The target is ribosomal protein S17 from Hydroidolina, a component of the small ribosomal subunit. The binder was an antibody Fv.

Target sequence: MSQFLGQVVGTKMQRTVKVCVNSLQLHPVILKYWNHKKIYFAHDAEEKCREGDLILIRQCRKLSKKKSYKVIDIVEAAPVQTADLKQATGISQSG

Starting design: VH: EVQLVESGGGLVQPGGSLRLSCAASGFDIIFYMIHWVRQAPGKGLEWVAAINVYLGRTYYADSVKGRFTISADTSKNTAYLQMNSLRAEDTAVYYCSRMLILSDSHVWGQGTLVTVSS VL: DIQMTQSPSSLSASVGDRVTITCRASQDIIRFLAWYQQKPGKAPKLLIYSATSLQSGVPSRFSGSRSGTDFTLTISSLQPEDFATYYCQQSNSHPATFGQGTKVEIK

Backbone model:
């Protein structure tokens, strides 16, 4: 069964997270590594993931689609976004 | 099955250096973060450093920044803590750990004692 | 850095007592908090992960709860094997800080 590390990029679907899996590939012309991105959809039964989390996903066979994945764990939690916190709490106004 | 084993602890003089190893078995460290946590005699747990092995991203406690370097060798399935410019306050049992956020699959090593003394 | 303020620093209790230990995070850590038990000379043992989820093999007398940034470990009926030091740890951000610990002793 295949498994990947990926970053959560969407959580709007019921019990499903949209996951961006990056791989570093050497670009044959500029000889620099670049990201090769693929999107996976993973089952998050308890809706525990949030955008920006680095998660481990693993292929499972209980879903209707051939290549379905489930969330195994959060490897590294997303940092708190300062801009969103300021907007939600008004911190920039009160100091 | 799933196991972490620390090694490399010992007695070292202040200003000296020591490299700790954390050998993993039963899982591939490239999929996880590996942490170092220390505990001075009679004291509480102190987080020291962590590495996101796949990304190569490293994090350090302020008390060790600039002196300690965490690294990993995926071909040996082993993480390392290089400790330089050691001080008496670095005396502790050092644990390595695989910590997870959503599951109970945490793994801790047995610990290795580092003593920094003249 | 996120500070984890754990209280009390120690307590004495009798077998059968209900014991409550608290941790307060200095910032929001969502549910990314773990509780550990540690006995002398041993590595920490995970009790509670994700603030409220019981580790496999841990007795059901242990429970965790969350109210905002306040987290509580409860032992509903203290047993002789529960005398240990307990730590909370946040895993929301680095450094993944621990509380100062709570030593639980028998009266």
């Amino acid at each position: 069964m295949s498994q990947f590390l990926g970053q959560v990029v969407g959580t709007k679907m019921q019990r499903t997270v949209k996951v961006c899996v990056n791989s570093l590939q050497l670009h044959p012309v500029i000889l620099k590594y670049w990201n090769h991105k693929k999107i996976y959809f993973a089952h998050d039964a308890e809706e525990k993931c949030r955008e920006g989390d680095l998660i481990l996903i693993r292929q499972c066979r209980k879903l209707s689609k051939k290549k379905s994945y489930k969330v195994i764990d959060i490897v590294e939690a997303a940092p708190v976004q300062t801009a969103d916190l300021k907007q939600a709490t008004g911190i920039s106004q009160s100091g | 099955e799933v196991q972490l084993v620390e090694s490399g602890g010992g007695l070292v003089q202040p200003g000296g250096s020591l490299r700790l190893s954390c050998a993993a078995s039963g899982f591939d460290i490239i999929f996880y973060m590996i942490h170092w946590v220390r505990q001075a005699p009679g004291k509480g747990l102190e987080w020291v450093a962590a590495i996101n092995v796949y990304l190569g991203r490293t994090y350090y406690a302020d008390s060790v920044k600039g002196r300690f370097t965490i690294s990993a060798d995926t071909s040996k399935n082993t993480a390392y803590l290089q400790m330089n410019s050691l001080r008496a306050e670095d005396t502790a049992v050092y644990y390595c750990s695989r910590m997870l956020i959503l599951s109970d699959s945490h793994v801790w090593g047995q610990g290795t004692l580092v003593t920094v003394s003249s | 850095d996120i500070q984890m303020t754990q209280s009390p620093s120690s307590l004495s209790a009798s077998v059968g007592d209900r014991v409550t230990i608290t941790c307060r995070a200095s910032q929001d850590i969502i549910r990314f908090l773990a509780w550990y038990q540690q006995k002398p000379g041993k590595a920490p043992k995970l009790l509670i992960y994700s603030a409220t989820s019981l580790q496999s093999g841990v007795p059901s007398r242990f429970s965790g709860s969350r109210s905002g940034t306040d987290f509580t470990l409860t032992i509903s009926s203290l047993q002789p094997e529960d005398f240990a030091t307990y730590y909370c740890q946040q895993s929301n951000s680095h450094p993944a800080t621990f509380g100062q610990g709570t030593k639980v002793e028998i009266k």

The site was a surface of strands and adjoining loops, with hydrophobic Leu5, Leu56, Ile74 and Val75 alongside charged Lys48, Arg50, Asp73 and Glu76. Binder residues carry H: or L: for the heavy or light chain, target residues have no prefix, and numbering runs sequentially along each chain. All structures and binding outcomes here were predicted computationally, not measured.

## Design 1

H:Phe31→Leu, H:Tyr32→Asn, H:Arg57→Ser and H:Ile101→Val together were predicted to impair binding severely, and the starting design was kept. In CDR-H1, H:Phe31 had rested against Gln3, Leu5 and Leu56, and H:Tyr32 against Leu56. In CDR-H3, H:Ile101 had hydrogen-bonded through its backbone to Asp73 and Ile74 and packed against Ile74, Glu76 and Ala77. H:Arg57, in CDR-H2, had only grazed Glu76. The variant could not be placed reliably on the target. Shrinking several packing side chains at once may have removed too much support.

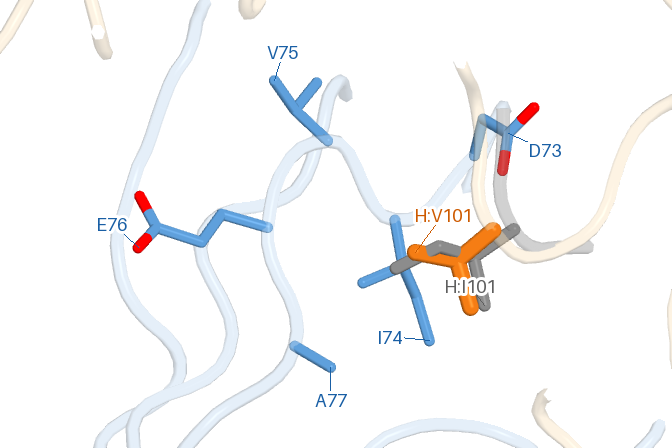
H:Ile101→Val beside target residues Asp73 to Ala77, with the old side chain gray, the new one orange and the target blue. Throughout, dashed lines are the polar contacts of just the one model drawn; the description keeps to bonds found in a majority of the models.

## Design 2

L:Ile30→Arg, in CDR-L1, made binding more likely, by the model, and gave the new working design. Isoleucine had simply packed against Arg50. Arginine kept that packing and added a hydrogen bond to the Lys48 backbone and a salt bridge with Asp53. These apparently outweighed the like charge of Arg50 and a lost hydrogen bond between H:His94's light-chain counterpart, L:His94, and Glu76.

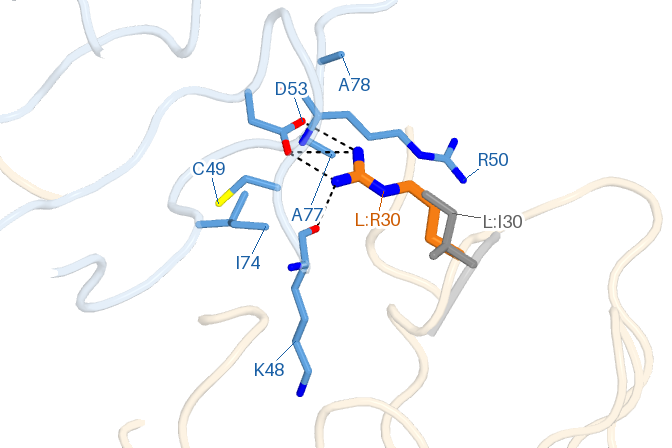
L:Ile30→Arg near Lys48, Arg50 and Asp53, with the old binder laid onto the new pose.

## Design 3

H:Ile30→Val, H:Tyr32→Phe, H:Arg57→Lys and H:Ser103→Thr left predicted binding about the same and were not retained. Phenylalanine still covered Leu56, and threonine reproduced serine's hydrogen bonds from CDR-H3 to Asp73. Valine gave up packing on Ile91, and lysine lost a faint contact with Asp84. The conservative replacements largely preserved the existing chemistry.

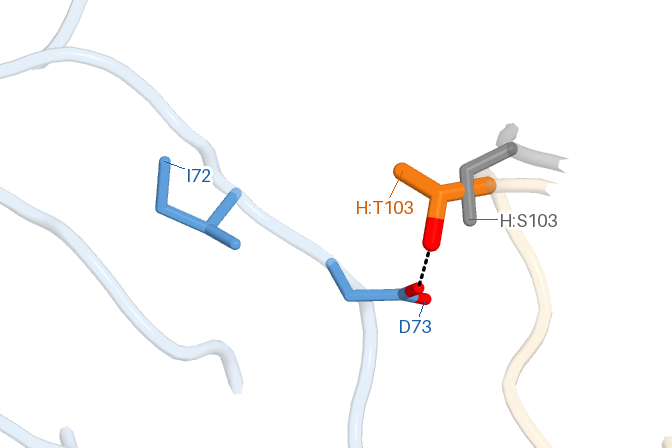
H:Ser103→Thr beside Ile72 and Asp73.

## Design 4

For L:Phe32→Leu, in CDR-L1, the predicted effect was neutral, so phenylalanine stayed. Its ring had packed against Ile74 and Ala77, whereas leucine only brushed Ala77. H:Ser103 also lost a hydrogen bond to Asp73. Neither contact seemed essential in this setting.

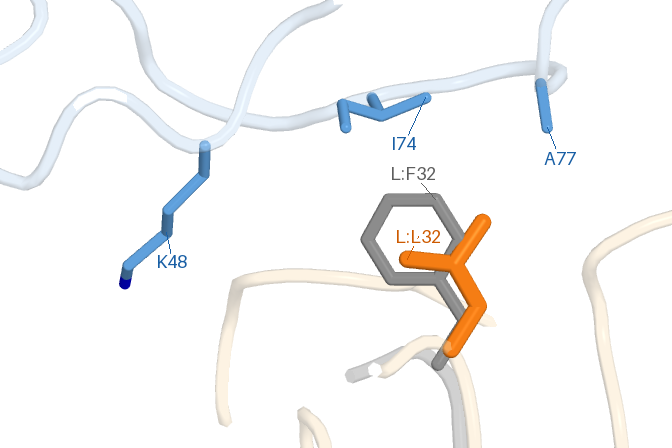
L:Phe32→Leu near Lys48, Ile74 and Ala77.

## Design 5

H:Tyr54→Leu, H:Leu102→His, L:Phe32→Ile and L:Ser91→Ile made little predicted difference and were set aside. At H:54, in CDR-H2, leucine kept the packing on Leu5 but lost tyrosine's contacts with Thr89 to Ile91 and its hydrogen bond to the Asn22 backbone. Histidine preserved the CDR-H3 contacts with Lys48, Asp73 and Ile74. L:Ile32 hardly reached Ala77, and L:Ile91, in CDR-L3, lost serine's marginal contact there. The contacts do not explain why these losses cost so little.

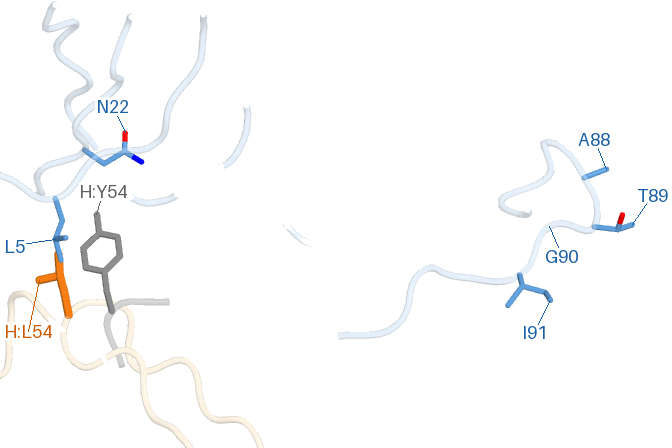
H:Tyr54→Leu near Leu5, Asn22 and Ala88 to Ile91.

## Design 6

With H:Leu102→Met, binding was about as likely as before, by the model, and the working design stood. Like leucine, methionine lay against Lys48 and Ile74 and hydrogen-bonded to Asp73 through its backbone, an interaction that needs no particular side chain. Added packing on Asp73 brought no evident benefit.

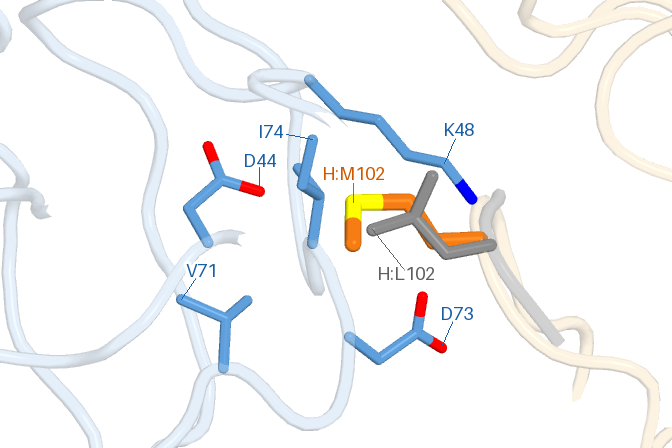
H:Leu102→Met among Lys48, Asp73 and Ile74.

## Design 7

H:Leu102→Tyr was predicted neither to improve nor to impair binding, and was not adopted. Tyrosine kept leucine's contacts, added packing on Val71 and Asp73, and hydrogen-bonded to Asp44. Meanwhile H:Tyr54 lost its bond to the Asn22 backbone. The position appeared to accept varied side chains without rewarding extra bulk.

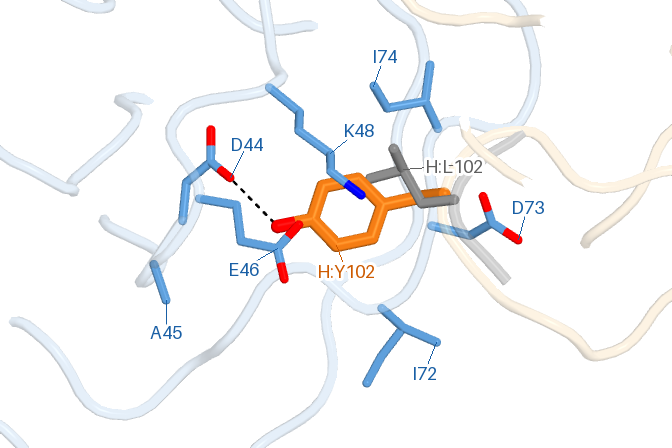
H:Leu102→Tyr near Asp44, Lys48, Asp73 and Ile74.

## Design 8

The predicted effect of H:Leu102→Phe, L:Arg30→Lys, L:Ser50→Asn and L:Asn92→Pro was strongly negative, and the set was discarded. Phenylalanine maintained leucine's contacts. Lysine, however, lost arginine's bonds to Lys48 and Asp53 and its packing on Arg50, leaving only the unfavorable like charge. L:50, in CDR-L2, and L:92, in CDR-L3, touched the target only lightly before and after.

Elsewhere, L:Phe32 came away from Ile74 and Ala77 and H:Ser103 lost a hydrogen bond to Asp73, although H:Arg57 gained a salt bridge with Glu76. Lysine's poorer bonding or a loop distorted by proline could be responsible, but neither was tested alone.

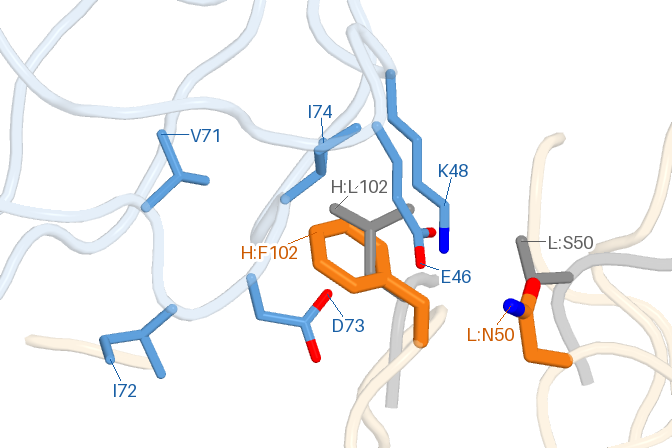
H:Leu102→Phe and L:Ser50→Asn near Glu46, Lys48, Asp73 and Ile74.

## Design 9

H:Met33→Gln, in CDR-H1, left the binding prediction essentially unchanged and was not carried forward. Methionine had packed against Val75 and Glu76, while the glutamine amide hydrogen-bonded to Glu76 and the Val75 backbone. Polar bonds seemed an even trade for packing, perhaps because burying an amide costs it its bonds to water.

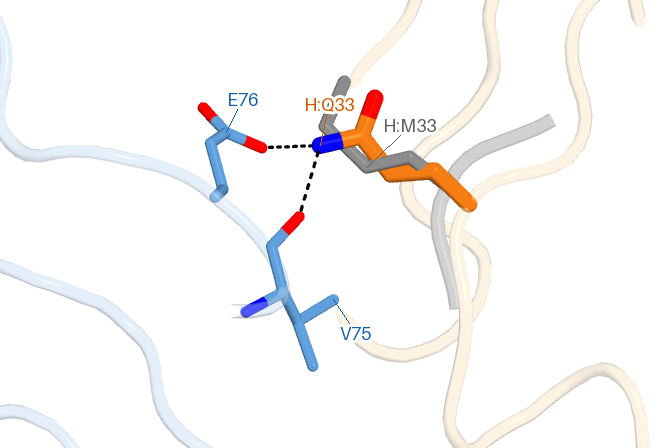
H:Met33→Gln beside Val75 and Glu76.

## Design 10

H:Phe31→Gln also had a neutral predicted effect, leaving the working design in place. The ring had contacted Gln3, Leu5, Leu56, Ile91 and Gln93. Glutamine kept only the Leu56 packing but hydrogen-bonded to the side chain and backbone of Gln3. H:Tyr32 also bonded to Gln3 and L:Arg31 paired with Glu46, while H:Tyr54 lost its Asn22 bond. The polar gains plausibly offset the losses.

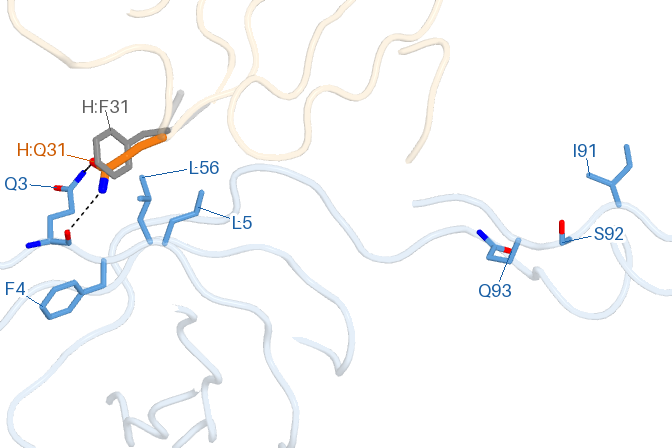
H:Phe31→Gln near Gln3, Leu5, Leu56, Ile91 and Gln93.

## Design 11

L:Arg31→Phe, in CDR-L1, was predicted to improve binding and joined L:Arg30 in the working design. Arginine had placed a positive charge near Lys48. Phenylalanine instead packed against that lysine, whose hydrocarbon stem can support a ring. Replacing repulsion with packing probably explains the gain. H:Arg57 also formed a salt bridge with Asp84, while H:Ser103 lost its hydrogen bonds to Asp73.

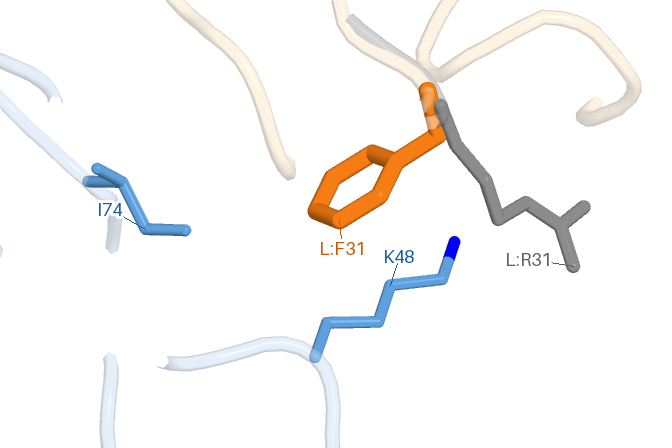
L:Arg31→Phe beside Lys48 and Ile74.

## Design 12

L:Phe32→Tyr made binding no more or less likely, by the model, so the working design did not change. Either ring packed against Ile74 and Ala77, and the hydroxyl found no partner on the target. L:Phe31 gained contact with Ile74, but the salt bridges from H:Arg57 to Asp84 and L:Arg30 to Asp53 disappeared.

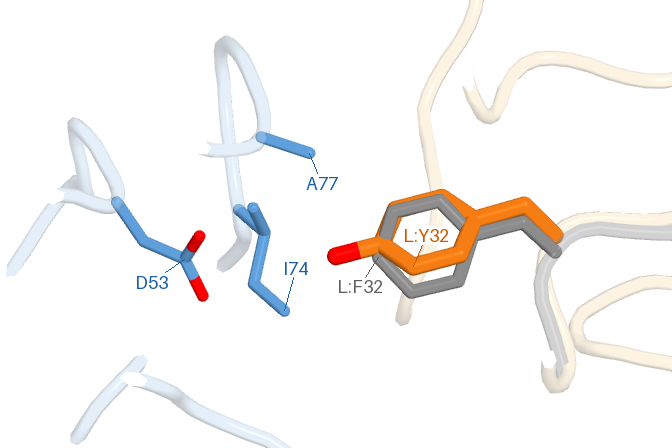
L:Phe32→Tyr near Asp53, Ile74 and Ala77.

## Design 13

Predicted binding held steady with L:Asn92→Leu, which was not taken up. Both side chains only skimmed Ala77, so the added hydrophobic surface had little to bury. L:Phe31 again reached Ile74, while H:Arg57 left Asp84 and H:Tyr54 left Ala88.

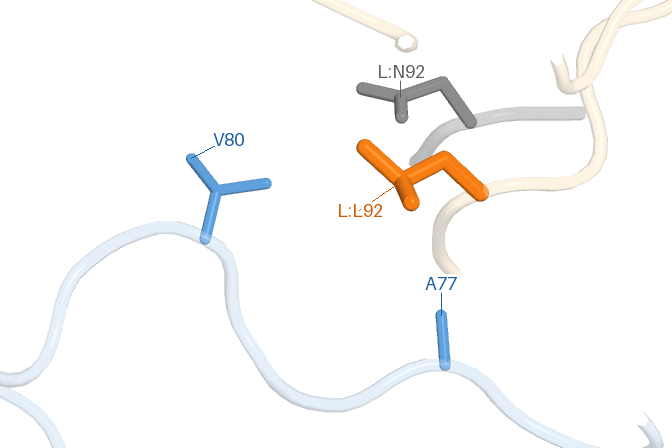
L:Asn92→Leu near Ala77 and Val80.

## Design 14

H:Asp28→Tyr, in CDR-H1, had no appreciable predicted effect and was dropped. Aspartate had made no lasting contact, and tyrosine packed against Gln93. That residue lies near the target's C-terminus, which may be too mobile to offer much grip.

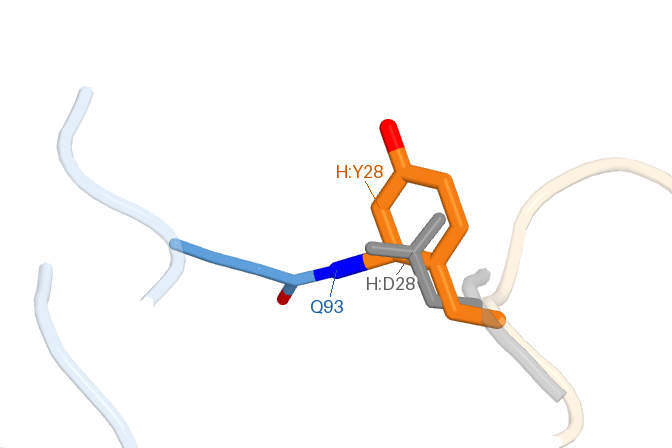
H:Asp28→Tyr beside Gln93.

## Design 15

For H:Val53→Ala, H:Ser103→Asn, L:Phe32→Tyr and L:Asn92→Leu together, the predicted effect was positive, and all were kept. Serine had by now only grazed Ile72 and Asp73, whereas asparagine hydrogen-bonded to the Ile72 backbone. H:53, in CDR-H2, made no steady contact in either form. L:Tyr32 packed on Ala77 but no longer on Ile74, and L:Leu92 remained peripheral.

H:Tyr54 gained packing on Leu54 and L:Phe31 on Ile74. H:Met33 lost packing on Glu76, H:Tyr54 left Ala88, and L:Arg30 lost its Asp53 salt bridge. Since each light-chain substitution had been neutral alone, the asparagine bond is a plausible contributor, but H:Ala53 or the combination could also be responsible.

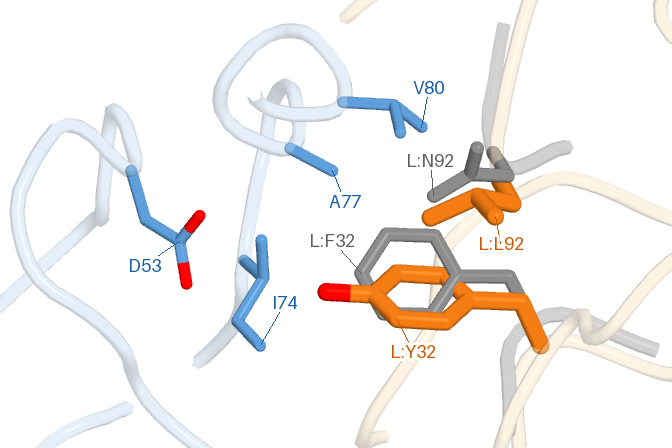
L:Phe32→Tyr and L:Asn92→Leu near Asp53, Ile74, Ala77 and Val80.

## What the predictions favor

Design 15 was the best overall, with a confidently modelled interface, and was predicted to be far more likely to bind than the start. It carried H:Ala53, H:Asn103, L:Arg30, L:Phe31, L:Tyr32 and L:Leu92.

Final design: VH: EVQLVESGGGLVQPGGSLRLSCAASGFDIIFYMIHWVRQAPGKGLEWVAAINAYLGRTYYADSVKGRFTISADTSKNTAYLQMNSLRAEDTAVYYCSRMLILNDSHVWGQGTLVTVSS VL: DIQMTQSPSSLSASVGDRVTITCRASQDIRFYLAWYQQKPGKAPKLLIYSATSLQSGVPSRFSGSRSGTDFTLTISSLQPEDFATYYCQQSLSHPATFGQGTKVEIK

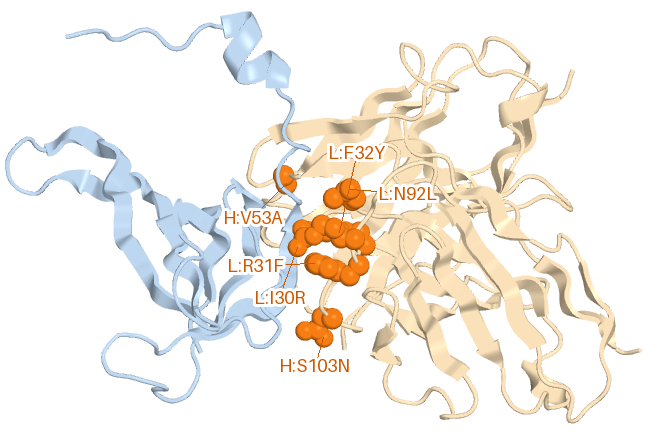
The final complex, with the target pale blue, the binder pale orange and side chains that differ from the start as orange spheres.

The predictions favored a CDR-H3 laid along Ile72 to Ile74, with backbone hydrogen bonds from H:101 and H:102 to Asp73 and hydrophobic packing on Ile74. Aromatic and aliphatic side chains at H:31 to H:33, H:54 and H:55 covered Leu5, Leu54, Leu56 and Val75, while H:Asn52, H:Arg57 and H:Tyr59 supplied polar partners for Glu76. H:102 and L:32 tolerated several side chains, and glutamine could serve at H:31 or H:33.

The clearest preferences lay in CDR-L1: arginine at L:30, able to reach the Lys48 backbone, and an uncharged ring at L:31 against the Lys48 side chain. The predictions argued against positive charge near Lys48 or Arg50 without compensating bonds, against combining lysine at L:30 with proline at L:92, and against shrinking several central heavy-chain side chains together.